Biochemist: What surface of the target does the binder cover?

Structural biologist: A patch of helices, strands and loops on a bacterial DUF5615 domain-containing protein. Every structure and binding effect here comes from computation rather than measurement.

Biochemist: The target sequence is MKLLFDENLSPKLVAALADVFPDSAHVDRAGLGSANDGTVWEYAREHGFTLVSKDSDFHEKSFLHGYPPKVIWIKRGNCTNKQIEMILRNKAEHIQAMINDPDAAFLILL

The binder, a nanobody, starts as QVQLQESGGGLVMTGGSLRLSCAVSGRYNFANIYAWFRQAPGKEREFVSGMDKFLGTTYSADSVKDRFTISRDKTKNTVYLQMNSLKPEDTAVYYCAAAYIVDDDSIPNAKEYFYWGQGTQVTVSS

Structure prediction before any mutation:
């Protein structure tokens, strides 16, 4: 399973989580650093990514359109990059279960 | 939208059993925590039992943990609450609710449940 990290997340997460989420990418590395949410959404759909973001916009798109792509919303207040790395690592089983569940389109991490 | 519909409530004698059902419907079930809450007249809604949809982990309030069991039937997309050894203090409206995963395996506060059923009355008589 591979993640696409939105602009509000650190590009360093790609390397930091490569052991659990190989082949992940950040929107900056994909040339999408200034792209609107619709463009990022379509890129994730076309390339088989699960989208990860700290804001609600992709959750709202998931609600309206379903998957693909599946969405992870990190719904936390102020977090360090390390805290975000740790929640994604600690919830890797939940994330995999969500990705594999045909009745699930997104996961919210609090 | 996810919709939750409770059934199975009713009148039961002290020491008896009931099984509540919560039918989960809607396109793309977005919730990953299911729980039962209850509210007696004049009291605040309180947590009873909950489960993680994906891993099947369950949690129960101390007052019911030896008597009530939450479970889920994936094929019917239905959540159950098996209630044994019922007591008059279990009398309440029972609500099914759904929420999103939490970081530390703690039970989400009631404010974190986004989907609620309309409730089913359980009355335990002496």
């Amino acid at each position: 399973m591979k993640l696409l990290f939105d602009e509000n997340l650190s590009p360093k997460l790609v390397a930091a989580l490569a052991d659990v989420f190989p082949d992940s990418a950040h929107v900056d590395r994909a040339g999408l650093g200034s792209a609107n949410d619709g463009t990022v959404w379509e890129y994730a759909r076309e390339h088989g990514f699960t989208l990860v973001s700290k804001d609600s916009d992709f959750h709202e798109k998931s609600f309206l359109h379903g998957y693909p792509p599946k969405v992870i919303w990190i719904k936390r207040g102020n977090c360090t990059n390390k805290q975000i790395e740790m929640i994604l690592r600690n919830k890797a089983e939940h994330i995999q279960a969500m990705i594999n569940d045909p009745d699930a389109a997104f996961l919210i991490l609090l | 939208q996810v919709q939750l519909q409770e059934s199975g409530g009713g009148l039961v004698m002290t020491g008896g059993s009931l099984r509540l059902s919560c039918a989960v419907s809607g396109r793309y079930n977005f919730a990953n925590i299911y729980a039962w809450f209850r509210q007696a007249p004049g009291k605040e809604r309180e947590f009873v039992s909950g489960m993680d949809k994906f891993l099947g982990t369950t949690y129960s309030a101390d007052s019911v943990k030896d008597r009530f069991t939450i479970s889920r039937d994936k094929t019917k997309n239905t959540v159950y609450l098996q209630m044994n050894s019922l007591k008059p203090e279990d009398t309440a409206v029972y609500y099914c609710a759904a929420a999103y995963i939490v970081d530390d395996d703690s039970i989400p506060n009631a404010k974190e449940y986004f989907y609620w059923g309309q409730g089913t009355q359980v009355t335990v008589s002496s």

Numbering is sequential along each chain. Substitutions are all in the binder, and each candidate is compared with the template, the best design so far. How would you categorise N29S/F30P?

Structural biologist: Affinity-enhancing, by prediction, so it becomes the template. The starting design has no reliable pose. Now, in CDR1, S29 grazes target F106 and P30 packs against target F106 and I108. Proline may steady the loop, though neither substitution is isolated.

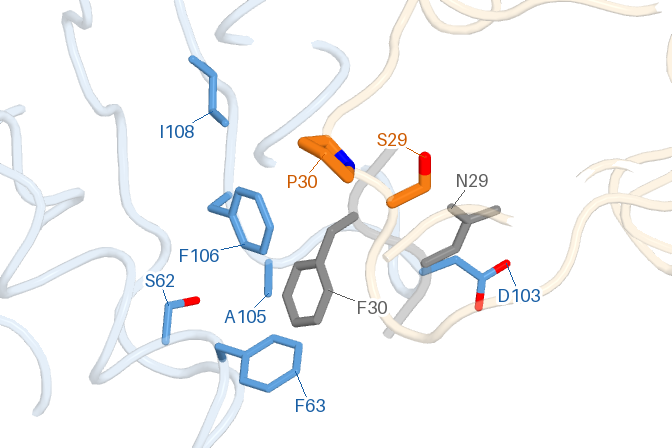
N29S/F30P near target F106 and I108, with old side chains gray, new ones orange and target residues blue. Dashes in these pictures mark polar contacts in a single prediction; the text goes by what most predictions agree on, which may be fewer bonds.

Biochemist: Is Y28H/P30V a stronger binder than the template, or a weaker one?

Structural biologist: A far weaker one, as modelled. Binder Y28 lies against target Y67, D103, A104 and A105, and P30 against the hydrophobic strand. With both replaced, there is no dependable pose.

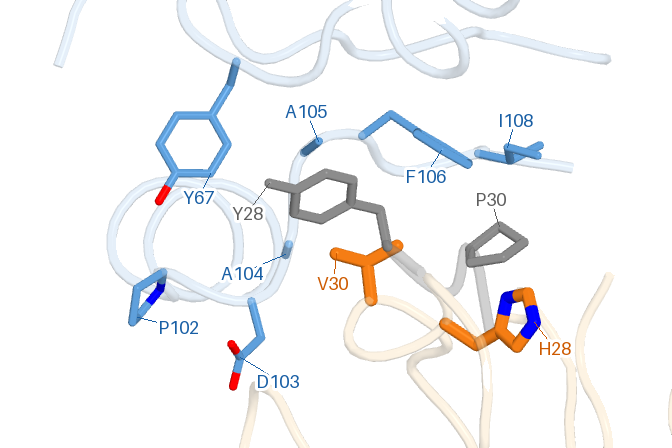
Y28H/P30V laid onto the template's pose, near target Y67, A105 and F106.

Biochemist: Would Y28H alone be a step backward?

Structural biologist: Yes, predicted binding worsens, though less than with the pair. The pose is again uncertain. Histidine is smaller and more polar, and may not replace the tyrosine packing this template seems to need.

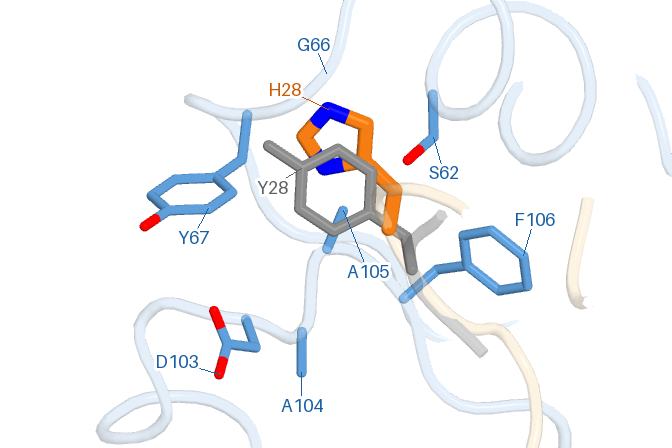
Y28H near target Y67, D103 and A105.

Biochemist: How would you classify F54M/D104N?

Structural biologist: Affinity-reducing in the prediction, with no trustworthy pose. Binder F54, in CDR2, covers target H94, A97, M98, A104 and L107, while binder D104, in CDR3, only brushes target K91. Either flexible methionine or the lost charge could be responsible.

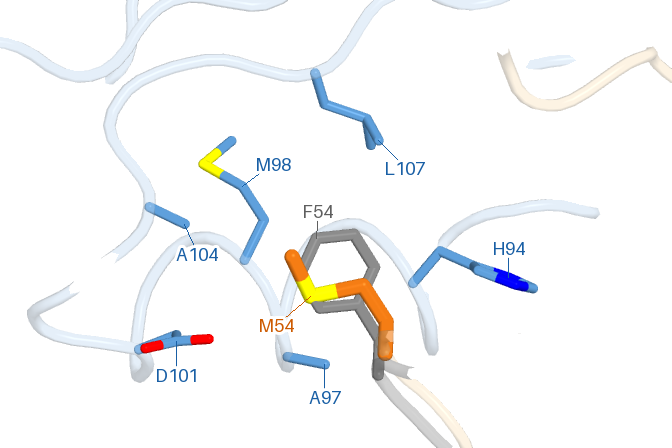
F54M near target H94, A97 and M98.

Biochemist: Suppose Y28F/D52P were present. Would the binder be poorer?

Structural biologist: Yes, it is predicted to be much poorer, with no settled pose. Position 28 loses its hydroxyl, and proline cannot reproduce the hydrogen bond from CDR2's D52 to target H94. That bond is a plausible suspect, but the effects aren't separated.

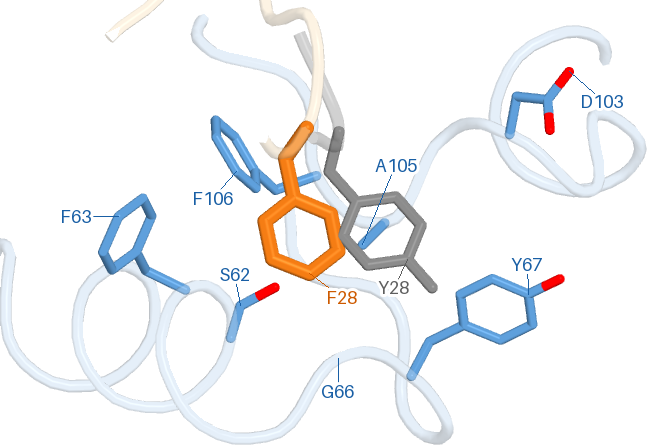
Y28F laid onto the template's pose, near target G66, Y67 and A105.

Biochemist: Is S29Y an upgrade?

Structural biologist: No, a predicted downgrade. Where serine skims target F106, Y29 makes a backbone hydrogen bond with target D103. But binder Y28 leaves target D103 and A104, and binder I101 loses its backbone bond to target L110. The bulk seems to disturb contacts elsewhere.

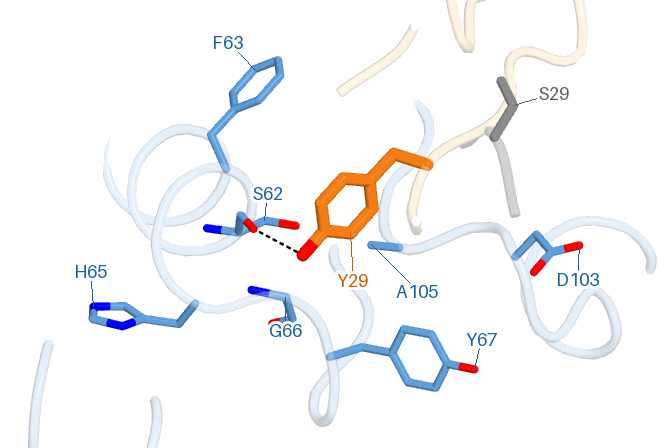
S29Y, with the old binder laid onto the new pose, near target Y67, D103 and A105.

Biochemist: Which category fits K53R/F54L?

Structural biologist: Strongly affinity-enhancing, as computed, and it is the new template. In CDR2, K53 has no stable contact, whereas R53 forms a salt bridge with target D101. L54 keeps target H94, A97 and M98 but releases A104 and L107. The pose shifts: binder Y28 trades target Y67, D103 and A104 for F63, binder P30 meets target D103, and binder N32 hydrogen-bonds to the backbone of target F106. Arginine's reach and leucine's compact fit may both contribute.

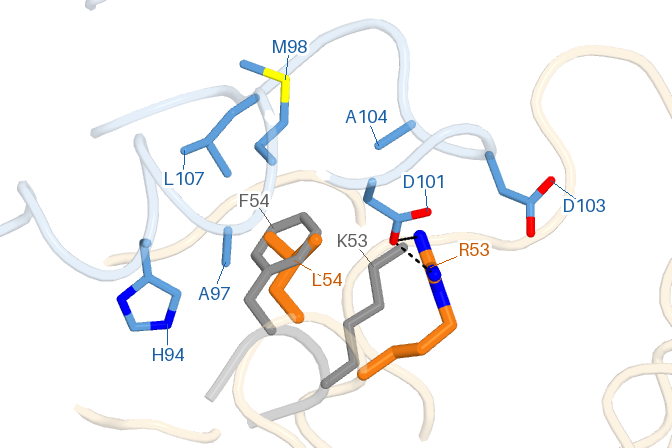
K53R/F54L near target H94, A97, M98 and D101.

Biochemist: Does A110P make a stronger or weaker binder?

Structural biologist: A weaker one, by prediction. Neither residue at this CDR3 position holds a target contact, yet binder Y28 loses its packing on target G66. Proline may alter the loop's shape; direct contacts don't explain it.

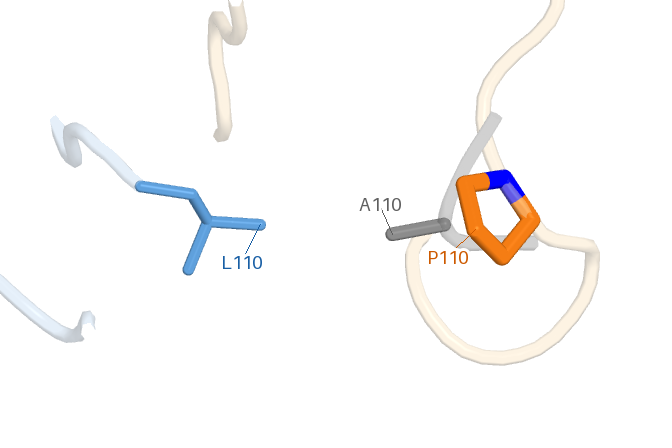
Binder A110P with target L110.

Biochemist: Would I101A set the binder back?

Structural biologist: No, it is a predicted step forward, and carries into the template. Alanine in CDR3 still packs on target I108 and L110. Binder E112 gains contact with target L110, while binder Y113 leaves target K75 and L110. Perhaps the smaller side chain lets the loop settle better against the strand.

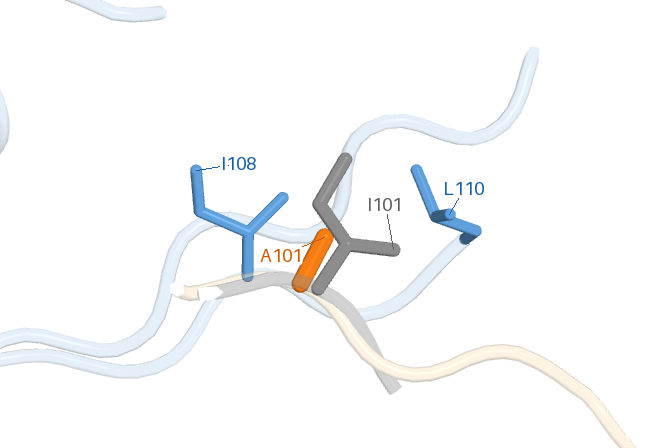
I101A beside target I108 and L110.

Biochemist: Where would you class P30V/Y100F/F114D?

Structural biologist: As affinity-enhancing in the model, and all three enter the template. V30 packs on target D103 as proline does. In CDR3, F100 preserves tyrosine's packing on target F106 and backbone bond with I108, so the hydroxyl looks dispensable. D114 gives up phenylalanine's contact with target I108. These contacts don't account for the gain.

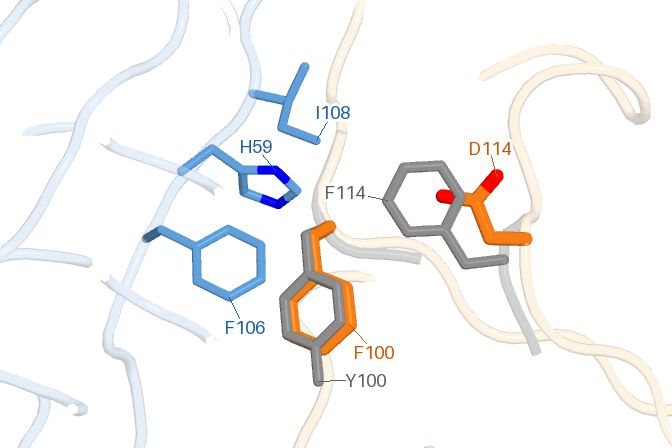
Y100F/F114D near target H59, F106 and I108.

Biochemist: Suppose this template carried Y28H. Would it bind more poorly?

Structural biologist: No, it is expected to bind about as well, so the template stays. Y28 now hydrogen-bonds to the backbone of target S62 and G66 and packs on those residues, F63 and A105. H28 has only packing and a backbone bond at target F63. The interface may now be secure enough elsewhere to tolerate a previously costly substitution.

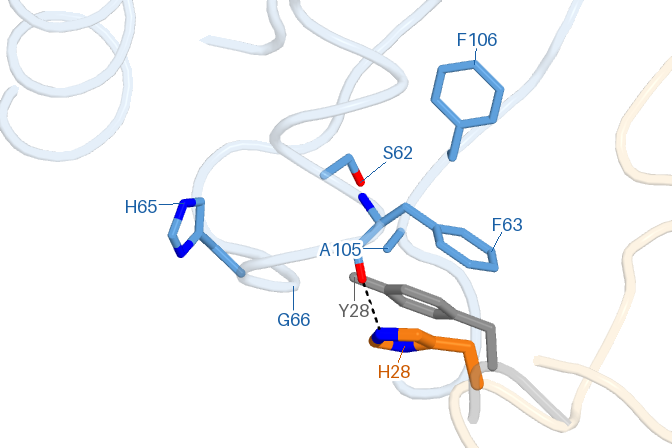
Y28H near target S62, F63 and G66.

Biochemist: Is Y34F/E112F an improvement?

Structural biologist: No, a sideways move in predicted binding, and it isn't kept. Position 34, in CDR1, has no lasting target contact either way, and F112 packs on target L110 as glutamate does. Binder Y28 exchanges target F63 and its G66 bond for L64 and H65, binder S29 bonds to target A105's backbone, and binder K74 loses its salt bridge with target D103. Gains and losses may cancel.

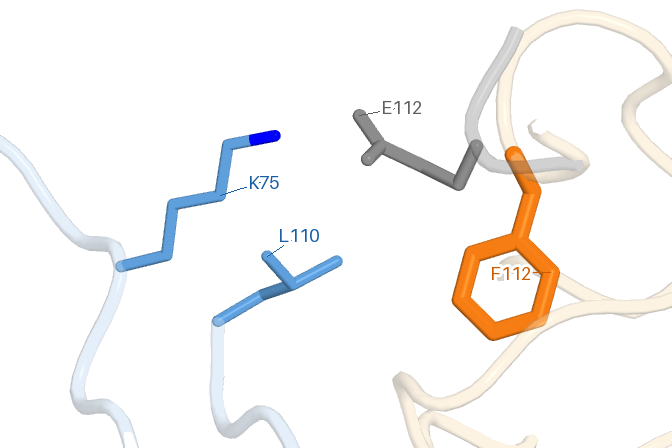
E112F near target K75 and L110.

Biochemist: How would you categorise V30A?

Structural biologist: Affinity-neutral, as computed, so valine stays. Alanine scarcely reaches target D103, while binder Y28 gains packing on target F106 and loses its bond to target G66. Valine's extra packing apparently adds little.

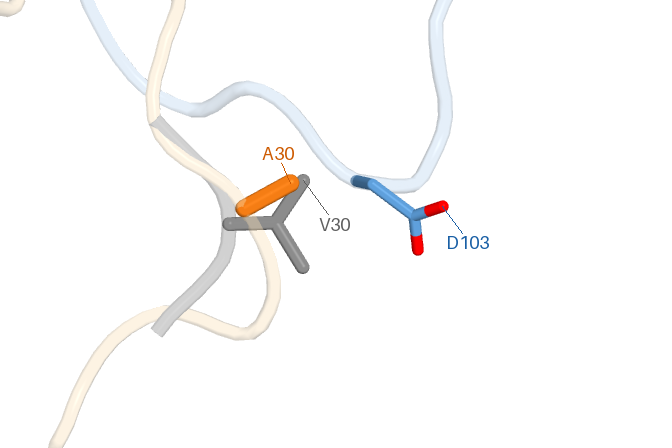
V30A beside target D103.

Biochemist: Is Y28H/I33M/T57L stronger or weaker?

Structural biologist: Neither; it is predicted to bind equivalently, leaving the template unchanged. H28 again narrows tyrosine's contacts to target F63. In CDR1, M33 just reaches target H94, which isoleucine doesn't, and CDR2 position 57 stays out of contact. Binder D104 loses a backbone hydrogen bond to target K91. The new hydrophobic side chains seem to find little to cover.

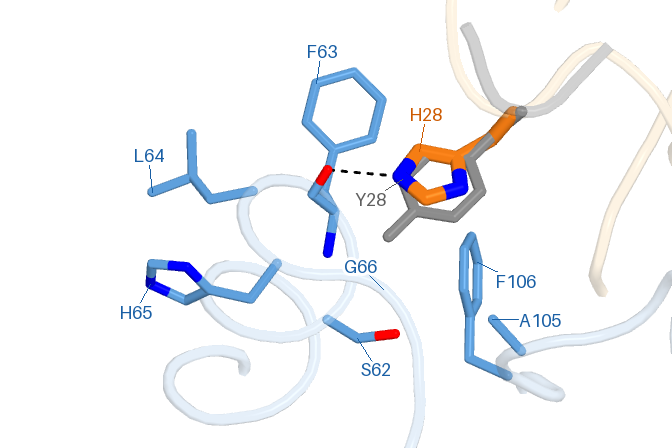
Y28H near target F63, L64 and H65.

Biochemist: Would Y28H/N109R be a step backward?

Structural biologist: No, the prediction is more like standing still, and the template remains. H28 packs only on target F63, bonding to the backbone there and at S62. Neither asparagine nor arginine at CDR3 position 109 engages the target, so the charge has no evident partner.

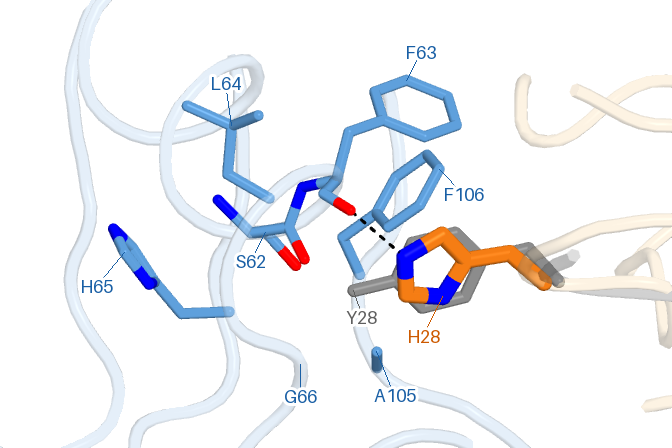
Y28H near target S62, F63 and A105.

Biochemist: How would you classify Y28R/F100T/V102I?

Structural biologist: Sharply affinity-reducing, by prediction. R28 abandons tyrosine's contacts and merely grazes target D103. T100 packs on target F106 and I108 but lacks the backbone bond to I108. In CDR3, I102 keeps valine's packing and backbone bonds, adding target L109. Binder R27 gains target F63, and V30 loses target D103. The losses at positions 28 and 100 are the likelier causes, though neither is isolated.

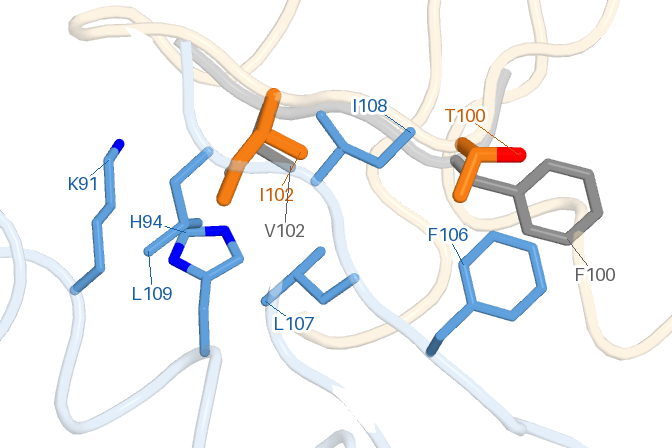
F100T/V102I near target F106, L107, I108 and L109.

Biochemist: Suppose D52E/L54I/F100R were present. Would binding be poorer?

Structural biologist: Yes, far poorer in the model, with no credible pose. Longer glutamate could misplace the bond to target H94, isoleucine's branching could spoil the fit on that helix, and arginine puts a charge where phenylalanine meets target F106. Any of these might matter.

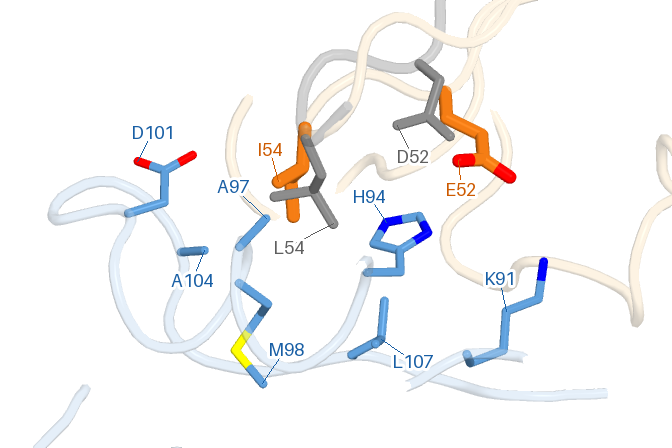
D52E/L54I near target H94, A97 and M98.

Biochemist: Which design is best overall?

Structural biologist: The one carrying N29S/F30V/K53R/F54L/Y100F/I101A/F114D relative to the start. It has far better predicted binding and a confidently modelled interface.

Its sequence is QVQLQESGGGLVMTGGSLRLSCAVSGRYSVANIYAWFRQAPGKEREFVSGMDRLLGTTYSADSVKDRFTISRDKTKNTVYLQMNSLKPEDTAVYYCAAAFAVDDDSIPNAKEYDYWGQGTQVTVSS

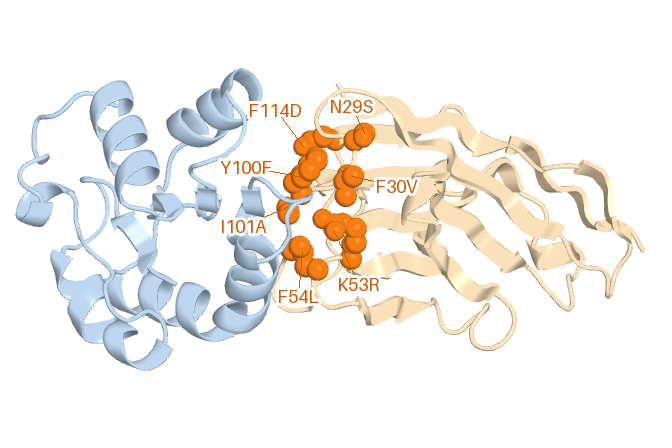
The final complex, with the target pale blue, the binder pale orange and side chains differing from the start as orange spheres.

Biochemist: So what does this target want from a binder?

Structural biologist: The predictions favor CDR3 lying along the target's hydrophobic strand, with backbone bonds from binder F100 and V102 to target I108, and from V102 to L110. They favor an aromatic ring at binder position 100, a small side chain at 101, and valine at 102 against target K91, H94 and L107.

In CDR2, they favor D52 bonding to target H94, R53 pairing with target D101, and leucines at 54 and 55 on the helix around H94. Binder K74 and D104 add salt bridges to target D103 and R76, respectively.

In CDR1, R27 and Y28 bond to the target backbone around F63, and N32 to that of F106. Tyrosine is the safer choice at 28, with histidine tolerated only in the later template, where valine or alanine serves at 30.

The predictions argue against tyrosine at binder position 29 and proline at 110. Replacing D52, or putting threonine or arginine at 100, also looks risky, although those substitutions appear only in combinations.